# Tuning a nanobody against a Bacillaceae helicase loader/inhibitor

The starting design was a 117-residue nanobody set against a mostly helical patch of a replicative helicase loader/inhibitor from Bacillaceae. Every structure and outcome here was computed rather than measured.

Target sequence, possibly a single domain: MNKKQTIEVFKTIRDVFPSFEVTQRKIDLWTSLLKNDNPALVMRNTENHLKNEKFPPAIAHISAPKSYEMEKKAYQLKVKKWEEEARGESSSRKISTIESSKER

Starting nanobody, numbered sequentially rather than by an antibody scheme: DVQLVESGGGVVQPGGSLRLSCVASGYTFRLSSYGWYRQAPGKEREKVAHILKSGATIYADSAKGRFTISRDESKNTVYLQMNSLRPEDTAAYYCRASDFETGLAYWGQGTLVTVSS

In CDR3, F100 lay against the target's E8, K11 and D15, and E101 formed a salt bridge with target K11. The binder's S33, R96 and S98 gathered around target D15. CDR2 covered the target's V16, E47, L50 and K51 and reached across to its E8. Each round changed the best design so far, called the baseline.

## Round 1: F100Q

F100Q brought a large loss in predicted affinity. The CDR3 phenylalanine had rested against target E8, K11 and D15, its backbone hydrogen-bonded to target R14. With glutamine, no reliable pose emerged. Even charged residues have greasy stretches of side chain, which probably suited a ring better than a flexible amide.

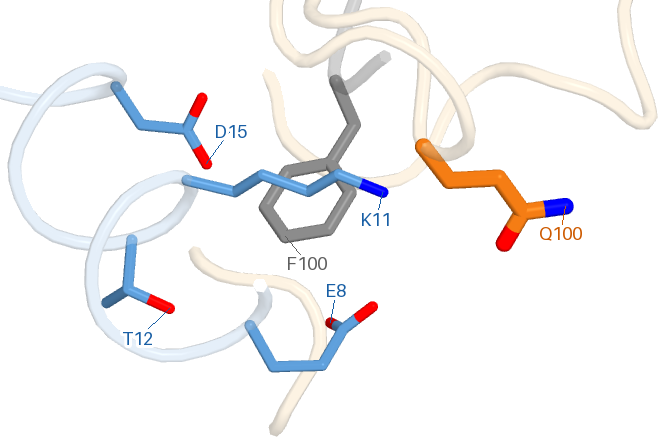
F100Q beside target E8, K11, T12 and D15, with the old side chain gray, the new one orange and target residues blue. Only one of the repeated predictions is pictured each time, with dashes for its possible hydrogen bonds; the discussion ignores those that don't recur across predictions.

## Round 2: E101S

E101S likely made a far poorer binder than the baseline. Serine could not replace this CDR3 glutamate's salt bridge to target K11, and the nanobody's placement became uncertain, suggesting that the negative charge mattered.

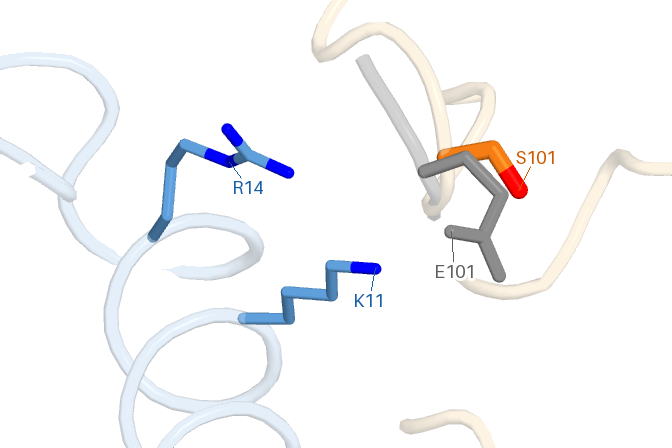
E101S laid onto the baseline pose, near target K11 and R14.

## Round 3: E101S+T102P

For E101S+T102P, the predicted call was sharply reduced binding. Besides removing the charge, it put a rigid proline where the binder's backbone had hydrogen-bonded to target R14. No convincing complex formed, but E101S alone had done as much, so proline's own effect remained unknown.

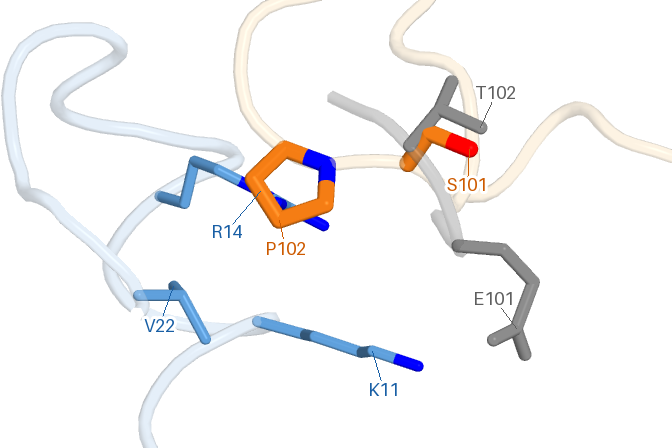
E101S+T102P overlaid on the baseline pose, with target K11, R14 and V22.

## Round 4: L52F

L52F greatly destabilized the modelled complex. Leucine in CDR2 had leaned on target E47, whereas the phenylalanine variant had no dependable pose. A larger, stiffer ring may not have fitted against the helix.

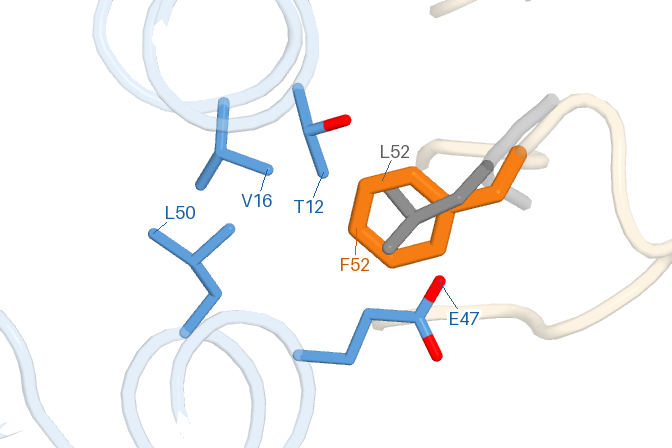
L52F among target T12, V16, E47 and L50.

## Round 5: S33T+I58V

Predicted affinity fell steeply with S33T+I58V. S33 in CDR1 had touched target D15, and I58 in CDR2 had covered target L50 and K51. One side chain gained a carbon and the other lost one, leaving the binding mode unresolved. Crowding, a gap or both could have been responsible.

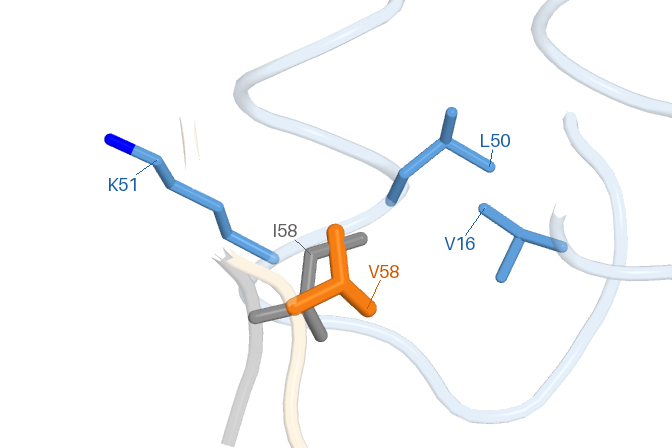
The I58V change beside target V16, L50 and K51.

## Round 6: K53L

With K53L, the nanobody was expected to bind far more weakly. The CDR2 lysine had formed a salt bridge with target E8, and the leucine variant could not be placed with confidence. A hydrophobic group plausibly made a poor neighbor for that acid.

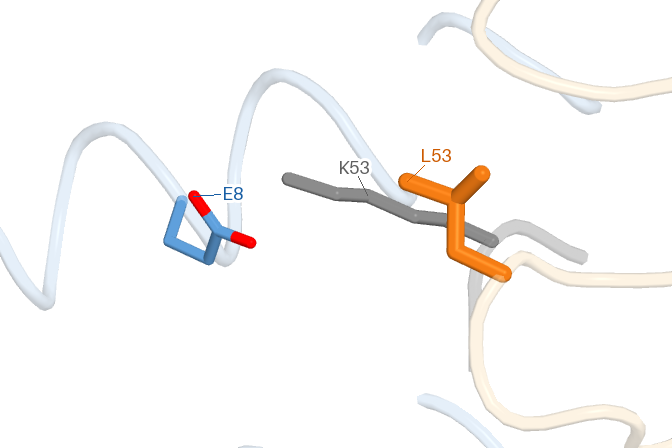
K53L laid onto the baseline pose, near target E8.

## Round 7: F100W+E101D

The prediction for F100W+E101D was enhanced binding. Tryptophan kept phenylalanine's contacts and extended to target T12. The shorter aspartate preserved the salt bridge to target K11 and added a backbone hydrogen bond to target R14, although binder S98 lost its bond to target D15.

Keeping both ring and charge while adjusting their reach probably helped, but neither change was tested alone. The pair became the baseline.

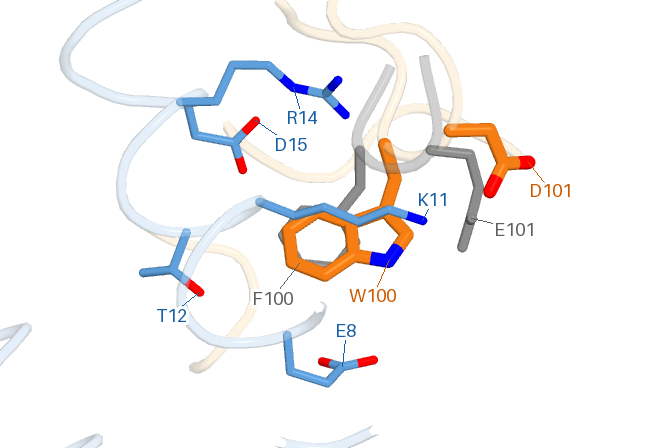
F100W+E101D with target E8, K11, T12, R14 and D15.

## Round 8: S33N+S98W

S33N+S98W left the computed complex much less stable. Binder S33 had been hydrogen-bonded to target D15, which S98 in CDR3 only grazed. Enlarging both may have overcrowded that aspartate, though there was no trustworthy pose to confirm it.

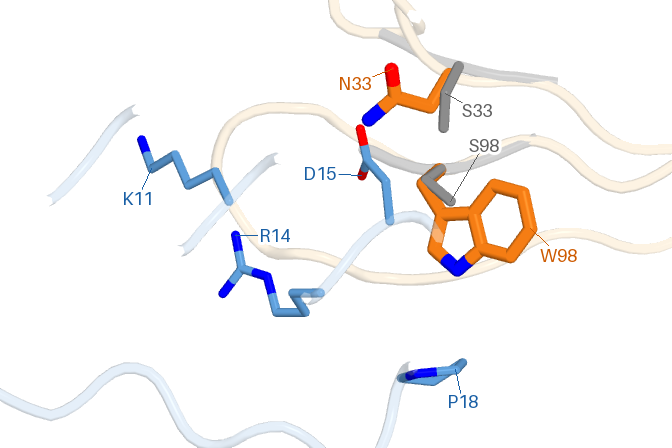
S33N+S98W overlaid on the baseline pose, with target K11, R14, D15 and P18.

## Round 9: K53R

K53R left predicted affinity about level. In this baseline the CDR2 lysine hardly reached target E8, and the longer arginine restored a salt bridge. The contacts did not explain why that brought no gain. Lysine stayed.

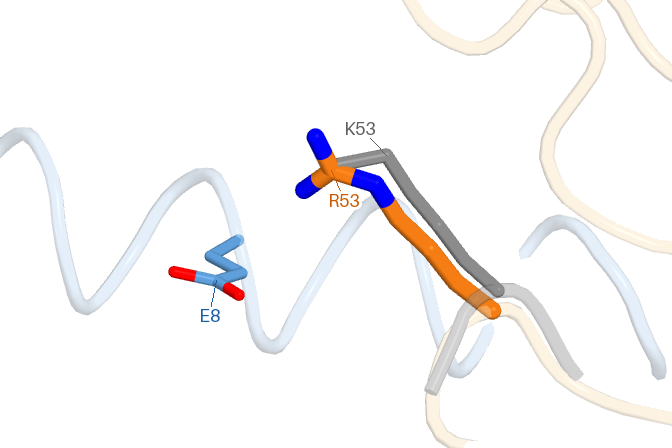
K53R beside target E8.

## Round 10: S98N

S98N likely made a better binder than the baseline. Where serine had only brushed target D15, asparagine nestled against it and hydrogen-bonded to both its side chain and backbone. The amide seemed to supply the missing reach. Framework D61 also gained a salt bridge to target K54, and S98N was carried forward.

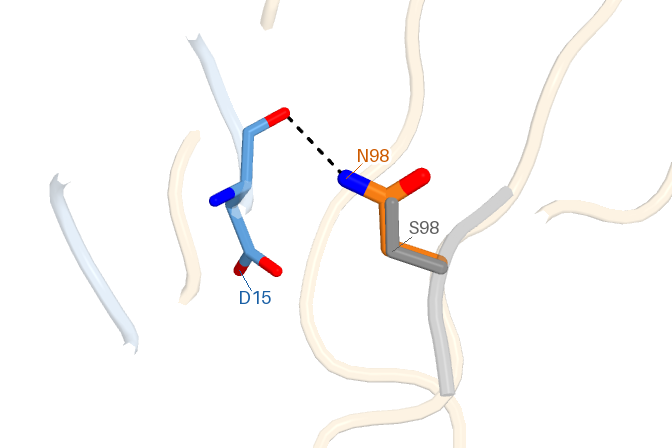
S98N beside target D15.

## Round 11: L52Y+T57E

L52Y+T57E was predicted to reduce binding severely. In CDR2, L52 had rested on target E47, while T57 skimmed target K51. The variant found no clear position. That echoed the earlier aromatic change at position 52, though the new glutamate could also have contributed.

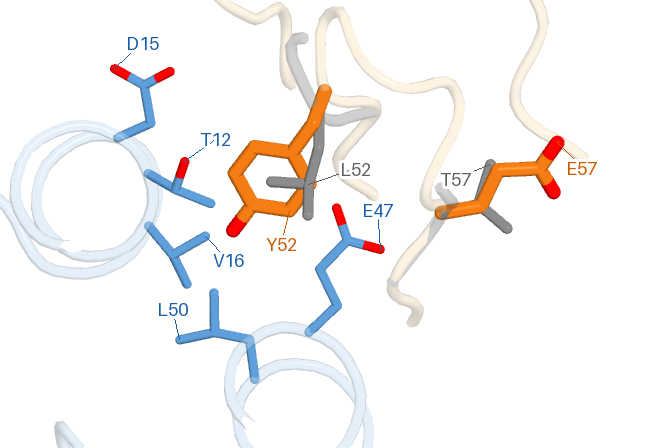
L52Y+T57E laid onto the baseline pose, with target T12, D15, V16, E47 and L50.

## Round 12: I58P

I58P strongly destabilized the predicted complex. Isoleucine had spanned target V16, L50 and K51, and proline gave no credible pose. It offers less hydrophobic reach and lacks a backbone NH, so it may have both thinned the packing and distorted CDR2.

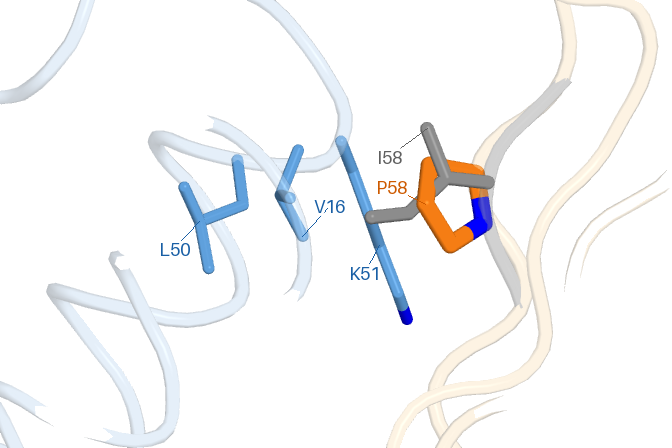
I58P overlaid on the baseline pose, near target V16, L50 and K51.

## Round 13: A56T+A105V

A56T+A105V delivered a gain in predicted affinity. Neither alanine had made much contact. In CDR2, T56 now hydrogen-bonded to target E47 and sat against both it and target K51. In CDR3, V105 met target P18, a natural hydrophobic partner.

Binder R96 also gained contact with target P18 and a bond to the V16 backbone, while binder H50 bonded to the target's D15 backbone. The binder's K47, H50 and I58 let go of target V16. Filling unused space probably helped, though the credit could not be divided. Both changes joined the baseline.

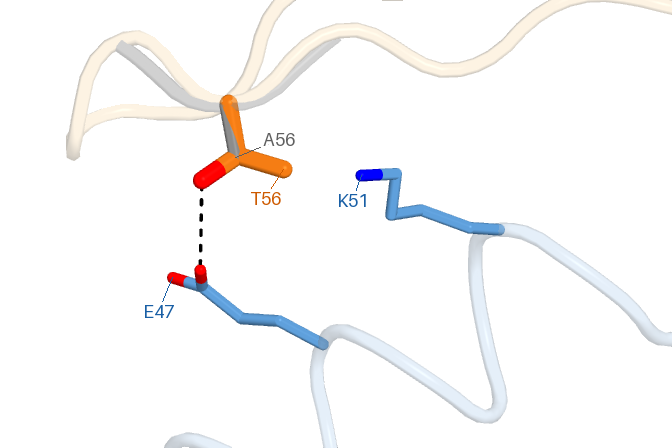
The A56T change beside target E47 and K51.

## Round 14: S33Y+S54Y

With S33Y+S54Y, the nanobody was likely a much poorer binder. The serines, in CDR1 and CDR2, had hydrogen-bonded to target D15 and E47 respectively. Tyrosine carries its hydroxyl beyond a bulky ring, perhaps too far out for one or both sites, and no well-defined pose remained.

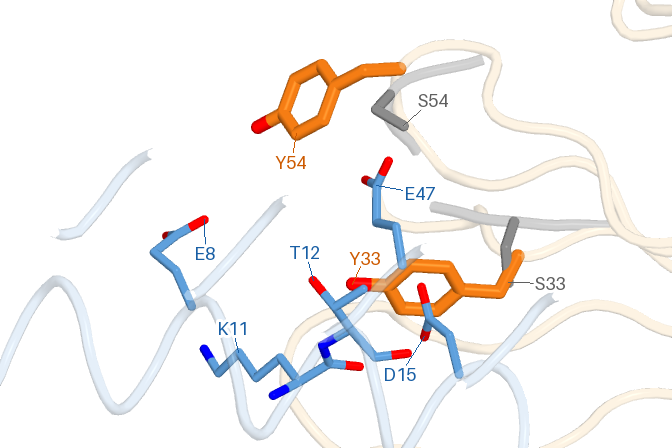
S33Y+S54Y laid onto the baseline pose, with target E8, K11, T12, D15 and E47.

## Round 15: D101N+T102V

The computed call on D101N+T102V was greatly reduced binding. Asparagine neutralized the CDR3 partner of target K11, and valine replaced a threonine only lightly touching target R14. The pose became unreliable. As with E101S, lost charge was the natural suspect, but valine was never tested separately.

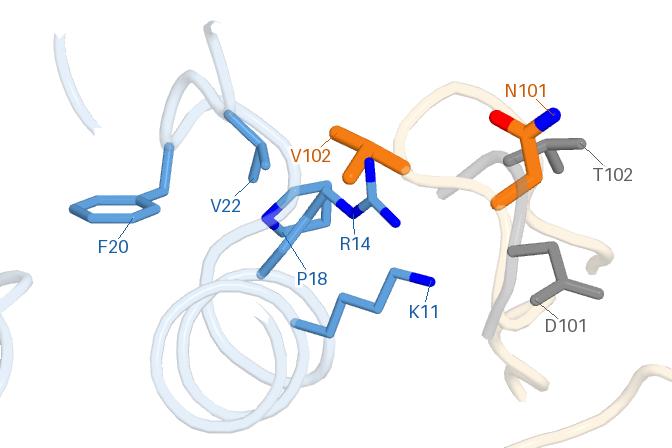
D101N+T102V overlaid on the baseline pose, with target K11, R14, P18, F20 and V22.

## Round 16: S32K+R96G

S32K+R96G made the modelled complex far less stable. In CDR1, lysine traded serine's hydrogen bond to target D15 for one to target T12, while still touching D15. In CDR3, glycine lost arginine's bonds to the target backbone at D15 and V16, along with its packing against P18.

The binder's S33, H50 and T56 also lost contacts, and new ones from framework K47 and D61 did not compensate. Losing arginine seemed the likelier cause, though the changes came together.

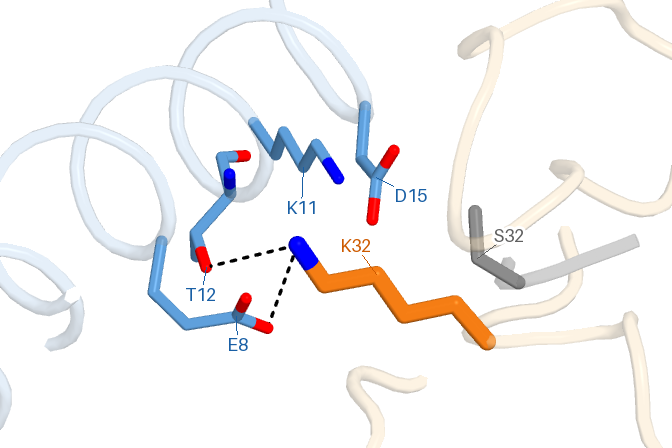
The S32K change among target E8, K11, T12 and D15.

## The resulting design

The best design came from round 13 and carried A56T+S98N+F100W+E101D+A105V. Its predicted binding was far better than the start's, with moderate confidence in the modelled interface.

Final sequence: DVQLVESGGGVVQPGGSLRLSCVASGYTFRLSSYGWYRQAPGKEREKVAHILKSGTTIYADSAKGRFTISRDESKNTVYLQMNSLRPEDTAAYYCRANDWDTGLVYWGQGTLVTVSS

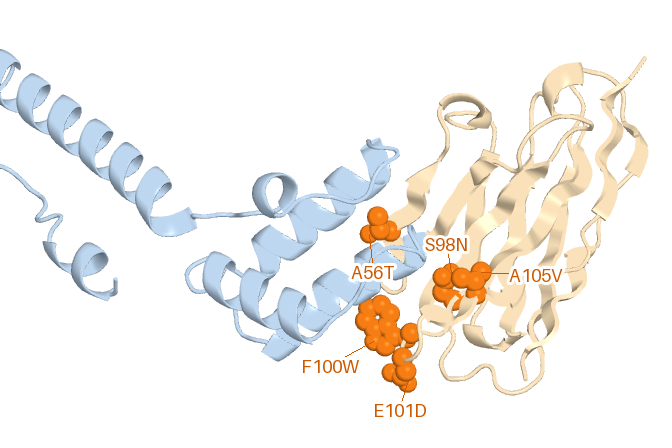
The final complex, with the target pale blue, the binder pale orange and side chains that differ from the start as orange spheres.

## What this target wants from a binder

In CDR3, the predictions favored an aromatic ring at position 100, over the target helix from E8 to D15, and an acid at 101 for target K11. Tryptophan with aspartate was the best pairing tried. Around target D15 they favored hydrogen-bond donors: the binder's S32, S33, H50, R96 and N98. Valine at 105 suited target P18.

In CDR2, they favored leucine at 52 and small hydroxyl side chains at 54 and 56 against target E47, isoleucine at 58 over target L50 and K51, and lysine or arginine at 53.

They argued against losing the ring at 100 or the charge at 53 or 101, and against an aromatic at 52 or proline at 58. Enlarging the binder's S33 or S54, or removing its R96, also looked risky, though that evidence came only from paired changes.